# Substitutions in a minibinder against Stage V sporulation protein G

The target was Stage V sporulation protein G from Planctomycetota.

Target sequence: MEISEVRVKMVSNKDDRLKAFCSITMDNEFVVRDIKVIEGTNGYFVAMPSRKMSDHCEKCGGKNHLRARYCNNCGTALQDNRARKDFKGRMKLHADIAHPINSDCRKRIQEKVISAFKEELEKSKQPGYKPIEMDEPDDDIPEIVS

Starting binder sequence: GKSYAERILELMDEMGPMEYSAKMYAKEAIEKGASPEDLRRILEALRKVKEDPDSDELEIAFMDLAFNALEAAEQ

Structure prediction before any mutation:
Amino acid sequence: MEISEVRVKMVSNKDDRLKAFCSITMDNEFVVRDIKVIEGTNGYFVAMPSRKMSDHCEKCGGKNHLRARYCNNCGTALQDNRARKDFKGRMKLHADIAHPINSDCRKRIQEKVISAFKEELEKSKQPGYKPIEMDEPDDDIPEIVS
Amino acid sequence: GKSYAERILELMDEMGPMEYSAKMYAKEAIEKGASPEDLRRILEALRKVKEDPDSDELEIAFMDLAFNALEAAEQ
Repeated sequence: MEISEVRVKMVSNKDDRLKAFCSITMDNEFVVRDIKVIEGTNGYFVAMPSRKMSDHCEKCGGKNHLRARYCNNCGTALQDNRARKDFKGRMKLHADIAHPINSDCRKRIQEKVISAFKEELEKSKQPGYKPIEMDEPDDDIPEIVS
Repeated sequence: GKSYAERILELMDEMGPMEYSAKMYAKEAIEKGASPEDLRRILEALRKVKEDPDSDELEIAFMDLAFNALEAAEQ
């Protein structure tokens, strides 16, 4: 697998540790979106796309994270242990979207994404800079079919 | 007693599915022989995430510490 393109959308809030959303195109054939570039204390690092799982309040229909104790919309108390459980009985609070399966792949993705981010960062310092348009990730995950 | 690495791995397994990159950085830091002090900081940050799993800030802080431990161990 070869990374044939990286697209970088800079985050507008400069105080945010989340600095960019990126996409990678593999072999000119497949795109993974919503890869994040995060500013750490010792440099930039990459987070692969993932979503926090949620459900809907039985009283008002408001969307809530599965660990929430009270509905963010109506304030009704929510049941503990609302999350579906995996085969080991652990609560399923995240859905993994896409990830490398070994450290060599992780390093290749990280190198290409960080390099592209740094190039885009330098472009962003120039007058008249216009960031590319990409959809922002949706944090909401539909309930997994029961 | 259990080492910090053992405690981190146990806690991540107990928490179940979590942000992939956070888990990956912590596991790789352990595999590369991160210092006991770095692992202690990772464990402390992971406990905070367990207590407030909705906090993006706590999750990013955990990832930052895990990434730093991995980078230091790889030198």

Every structure and binding effect described here was predicted by computation, not measured.

## Step 1: D64→N

Binder D64, in helix 4, formed a salt bridge with target R17, hydrogen-bonded to T41 and lay against G40, T41 and F45. With D64→N, the complex was predicted to form about as readily, so the starting design remained the current lead. Asparagine lost the salt bridge but kept the hydrogen bonds to T41, suggesting that the charge was dispensable.

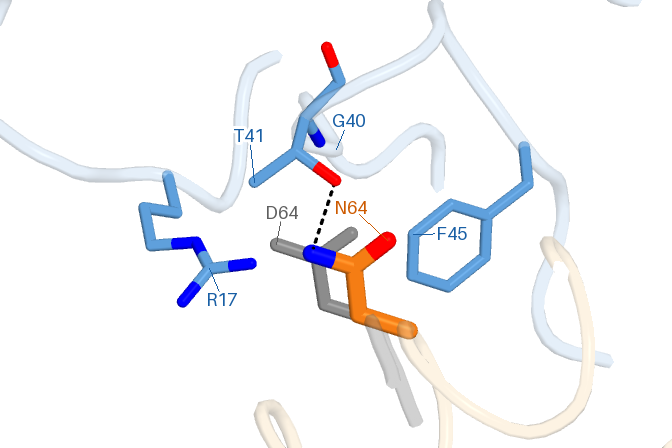
D64→N beside target R17, G40, T41 and F45, with the old side chain gray, the new one orange and target residues blue. These views use one predicted model apiece and draw its polar contacts as dashes; only those that persist from model to model count as bonds in the text.

## Step 2: S21→A

In helix 2, binder S21 rested against target A47 and hydrogen-bonded to the M48 backbone. The S21→A variant was predicted to bind about as strongly as the current lead and was set aside. Alanine only grazed M48, but new contacts elsewhere, including binder M24 with target N102, may have compensated.

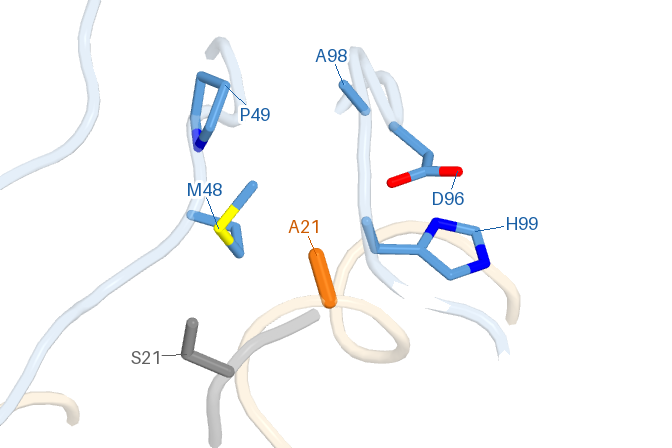
S21→A near target M48, P49 and H99, with the old binder laid onto the new pose.

## Step 3: E59→V

Binder E59, in helix 4, made only glancing contact with target K52 and H94. The prediction placed E59→V ahead, and it became the current lead. Valine found no lasting partner, and binder N68 lost its hydrogen bond to target N42, so the contacts did not explain the gain.

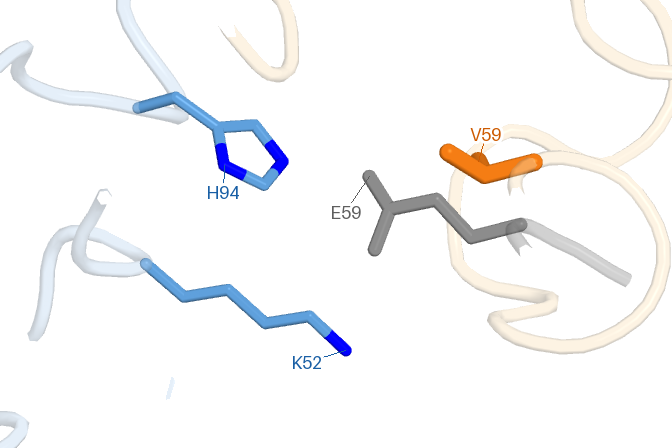
E59→V with target K52 and H94.

## Step 4: A61→D

Binder A61, also in helix 4, had no consistent contact with the target. Predicted binding after A61→D was better than that of the current lead, and the substitution was carried forward. The aspartate took over the salt bridge to target R17 from binder D64, while binder E57 gained a backbone hydrogen bond to the same arginine. This arrangement probably held the positively charged loop residue more favorably.

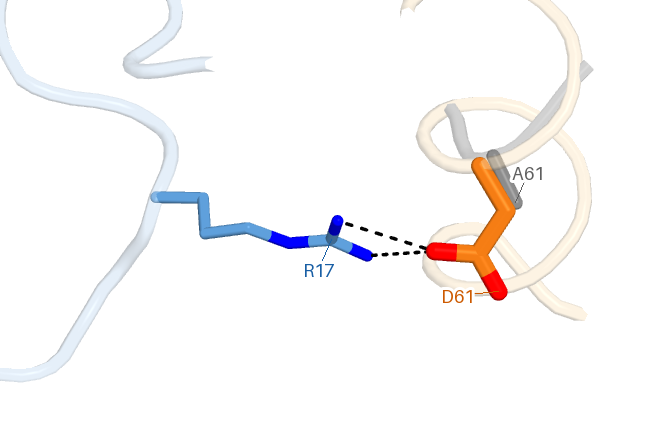
A61→D with target R17.

## Step 5: Y25→R and F67→L

Binder Y25 in helix 2 and F67 in helix 4 both lay against target F45, and Y25 hydrogen-bonded to the V46 backbone. With both substitutions, the complex was predicted to form far less readily, and neither was kept.

Leucine still reached F45. Arginine retained the hydrogen bond but lost the ring contact and brought a positive charge near target R106, while binder S21 lost its contacts with A47 and M48. Lost packing and repulsion were plausible causes, though the two substitutions could not be separated.

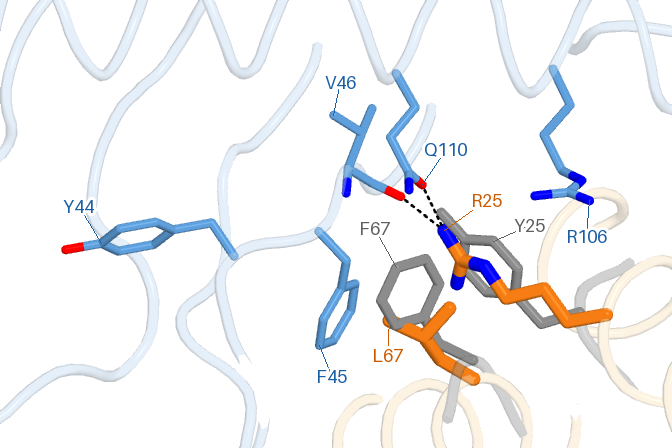
Y25→R and F67→L with target F45, V46, R106 and Q110.

## Step 6: Y25→V and E28→Q

This step paired a change at binder Y25, the partner of target F45 and V46, with one at E28, which formed a salt bridge from helix 2 to target R106. The variant was expected to bind far less strongly, leaving the current lead in place. Valine touched R106 instead of F45 and V46, and glutamine offered only neutral hydrogen bonds to S103 and R106. Losing the aromatic ring, the charge pair or both could have been responsible.

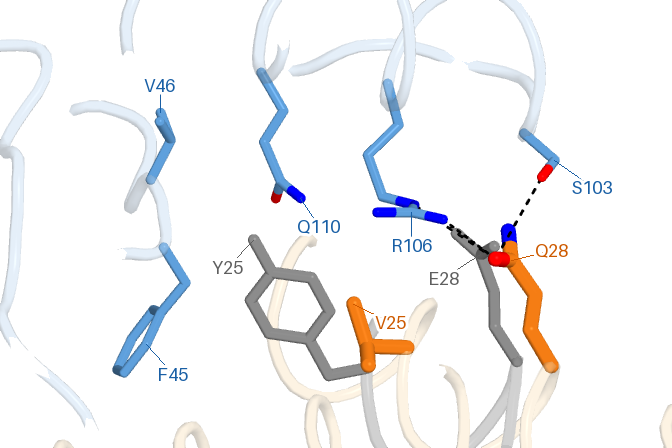
Y25→V and E28→Q with target F45, V46, S103 and R106.

## Step 7: E74→P

Binder E74, near the end of helix 4, formed salt bridges with target R106 and K107. In the calculation, E74→P came out roughly level with the current lead and was not adopted. Proline made no steady contact, so these salt bridges apparently contributed little, perhaps because a chain end is mobile and exposed to water.

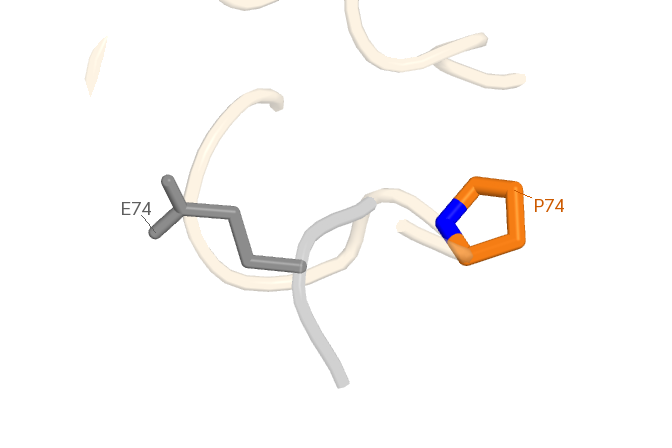
E74→P, with the old binder laid onto the new pose and no target residue close enough to draw.

## Step 8: P17→A and M18→F

In the loop before helix 2, binder P17 leaned on target K92 and M18 brushed H94. Modelled binding after P17→A and M18→F was on par with that of the current lead, which stayed. Alanine still met K92, and the larger phenylalanine made no more of H94 than methionine had. Although binder E19 gained a hydrogen bond to target S50, the loop seemed largely indifferent to this pair.

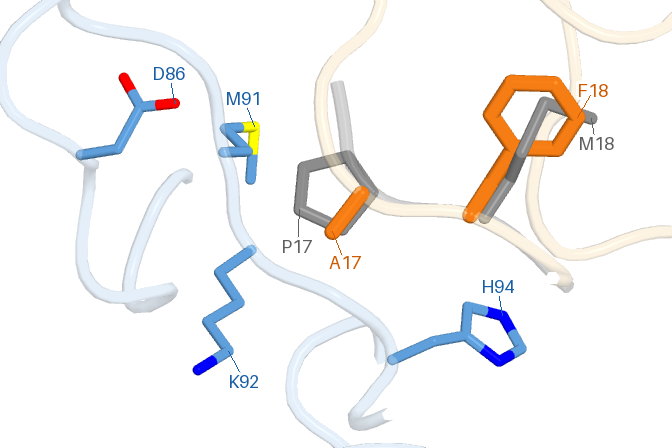
P17→A and M18→F with target M91, K92 and H94.

## Step 9: E14→F

Binder E14, in helix 1, only skimmed target R90. With E14→F, the complex was predicted to form far less readily, and the substitution was dropped. Phenylalanine found no stable partner and the binder shifted, separating its D13 from target K88 and R90 and its I60 from target I38. An acid may have suited this basic loop better than a bulky hydrophobic ring, even with little direct contact.

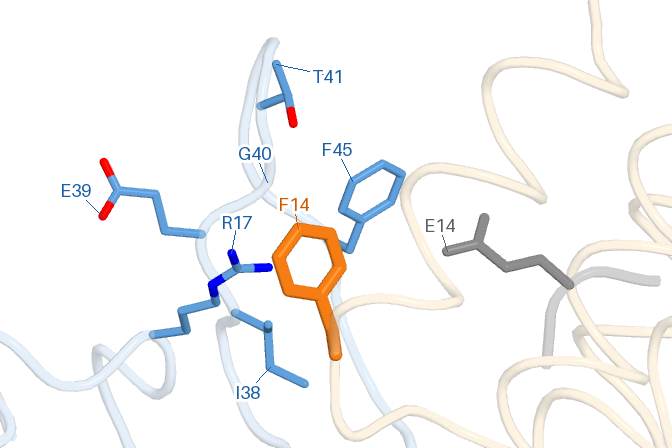
E14→F with target R17, I38, T41 and F45, the old binder laid onto the new pose.

## Step 10: E28→Q and E71→M

Binder E28 was paired with target R106, while E71 in helix 4 lightly touched Q110. The E28→Q and E71→M variant was predicted to bind far less strongly and was discarded. It could not be placed reliably on the target, so its contacts were unknown. E28→Q had now appeared in two large setbacks, hinting that its charge mattered, but it was never tested alone.

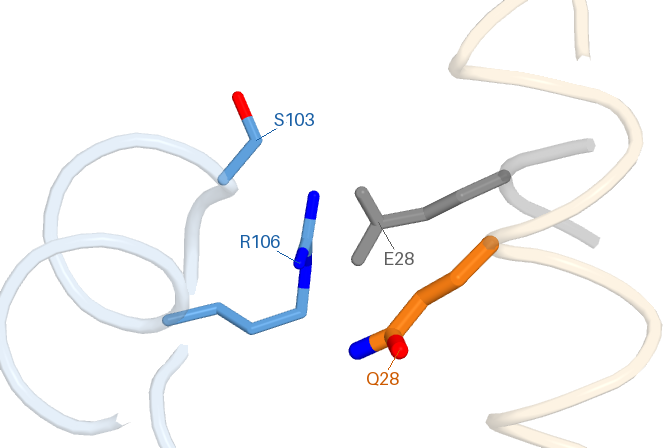
E28→Q with target S103 and R106, the variant laid onto the earlier design's pose.

## Step 11: K48→R and D54→E

Binder K48, in helix 3, had no regular target partner, and loop residue D54 just reached target K52 and R67. The prediction put the double substitution about even with the current lead, which was retained. Arginine stayed clear of the target, while the longer glutamate settled against target H65 and R67. Both changes preserved charge, and the added contact brought no evident benefit.

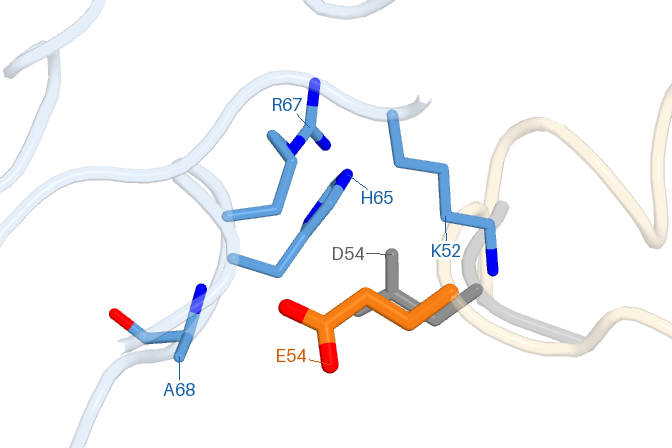
D54→E with target K52, H65 and R67.

## Step 12: E57→D

Binder E57, in helix 4, held target R17 through a salt bridge and a backbone hydrogen bond, but sat near the like charge of target D16. Computed binding after E57→D matched that of the current lead closely, and it was not taken up. Aspartate kept both links to R17 and no longer approached D16. Either acid apparently served.

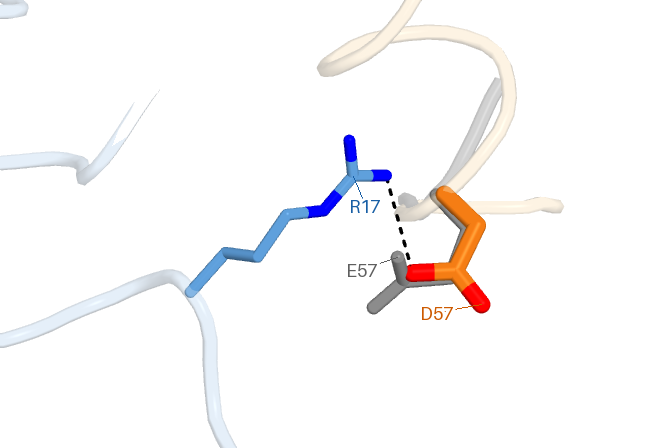
E57→D with target R17.

## Step 13: S21→L

Binder S21 still sat against target A47, bonded to the M48 backbone. With S21→L, the complex was predicted to form less readily, so serine stayed. Leucine touched target V46, A47, M48, P100 and R106 but could not make the serine's hydrogen bond. Since alanine had been tolerated without that bond, crowding was the likelier explanation.

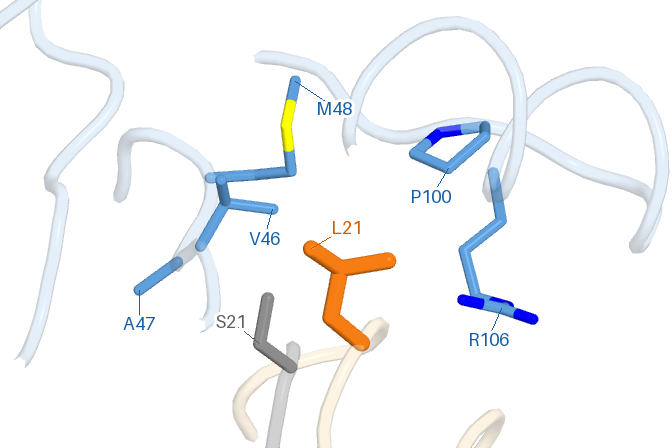
S21→L with target V46, A47, M48, P100 and R106.

## Step 14: G16→P and F67→S

Binder G16, in the loop after helix 1, made slight contact with target R90, and F67 lay against target F45. The G16→P and F67→S variant was predicted to bind more strongly and became the current lead.

Proline nestled against target L93, and serine still touched F45. Binder P17 gained contact with target R90, while Y20 reached M48 and formed a backbone hydrogen bond with D96. Proline restricts backbone motion and may have steadied the loop, but neither substitution could be credited alone.

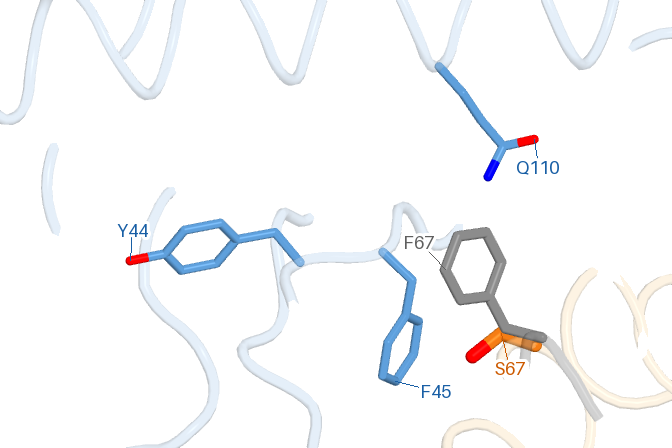
F67→S with target Y44, F45 and Q110.

## Step 15: D13→G

Binder D13, in helix 1, formed salt bridges with target K88 and R90 and a backbone hydrogen bond with R90. The calculation put D13→G far behind the current lead, and it was rejected. No dependable binding arrangement emerged. Glycine removed the charge that engaged this basic loop and may also have loosened the helix.

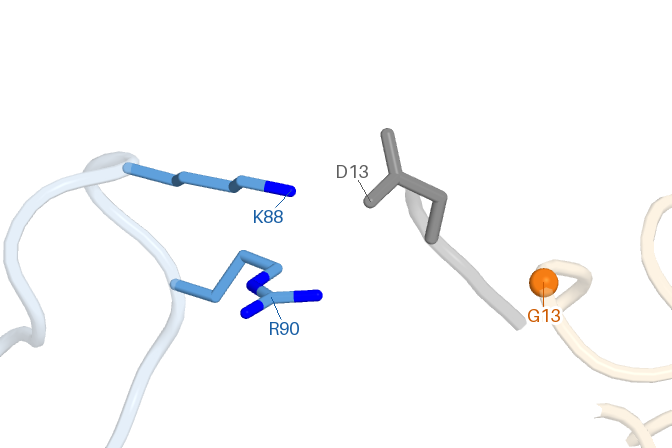
D13→G with target K88 and R90, the variant laid onto the earlier design's pose.

## Step 16: P53→E

Binder P53, in the loop before helix 4, only brushed target R67. Predicted binding after P53→E was far worse than that of the current lead, so proline stayed. The variant's position on the target was uncertain. So light a contact did not explain the loss, but proline may have maintained the loop's shape.

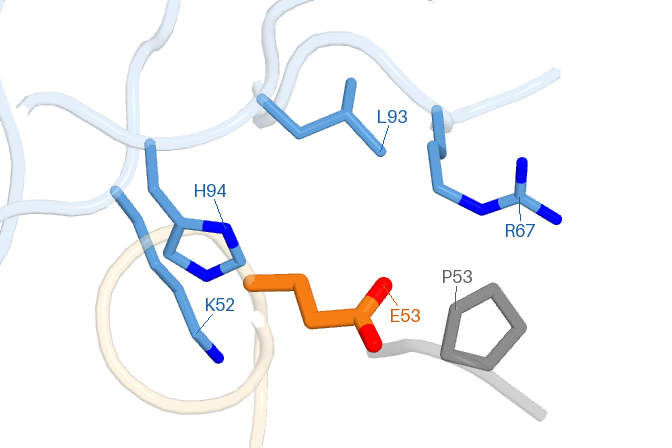
P53→E with target K52, R67, L93 and H94, the variant laid onto the earlier design's pose.

## Step 17: S21→T

Binder S21 had kept its contacts with target A47 and the M48 backbone. With S21→T, the complex was predicted to form less readily, and the current lead was unchanged. Threonine preserved both interactions, but neighboring binder Y20 lost its packing against target M48 and P100. Together with alanine and leucine, this suggested a site with little room for anything larger than serine.

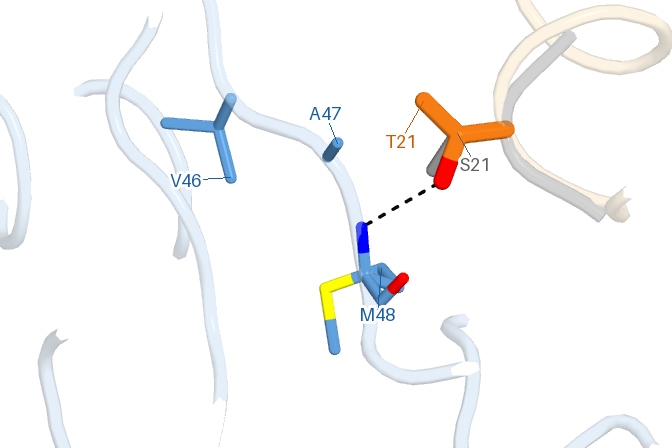
S21→T with target V46, A47 and M48.

## Step 18: E19→D

Binder E19, in the loop before helix 2, lightly touched target M48, S50, H94 and D96. The E19→D variant was expected to bind far less strongly and was not kept. It yielded no trustworthy model of the complex. The charge was unchanged, so shorter reach or altered loop geometry may have mattered, though the contacts gave no clear answer.

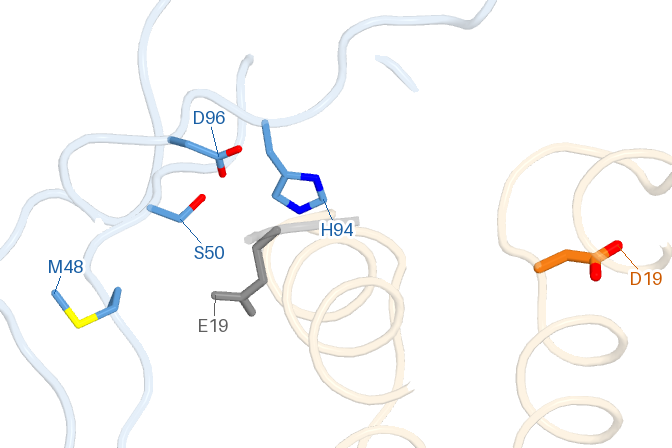
E19→D with target M48, S50, H94 and D96, the variant laid onto the earlier design's pose.

## The overall best design

The lead from step 14 was the best overall, carrying G16→P, E59→V, A61→D and F67→S. It was predicted to bind far better than the starting design, with a confidently modelled interface.

Final binder sequence: GKSYAERILELMDEMPPMEYSAKMYAKEAIEKGASPEDLRRILEALRKVKEDPDSDELVIDFMDLASNALEAAEQ

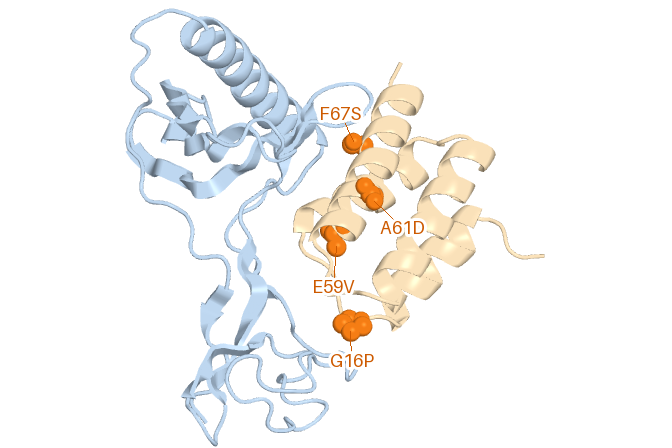
The whole final complex, with the target pale blue, the binder pale orange and side chains that differ from the start as orange spheres.

## What this target wants from a binder

The predictions favored acidic side chains facing the target's basic residues: binder D13 at K88 and R90, D61 and an acid at position 57 around R17, and probably E28 at R106. The charges at binder positions 64 and 74 appeared dispensable.

Along the target strand from F45 to A47 and the following M48, the favored arrangement was tyrosine at binder position 25, though it was only ever replaced alongside another residue, and serine or alanine at 21. Binder Y20, never varied, reached across target M48, D96, H99 and P100, while aspartate or asparagine at 64 hydrogen-bonded to T41. Valine was preferred to glutamate at 59 for reasons that remained unclear, and proline at 16 was favored together with serine at 67.

The predictions argued against larger side chains at binder position 21, glycine at 13 and, tentatively, a positive charge near target R106. They also favored keeping binder E14, E19 and P53: each made little contact with the target, yet the replacement tried at each caused a large predicted loss.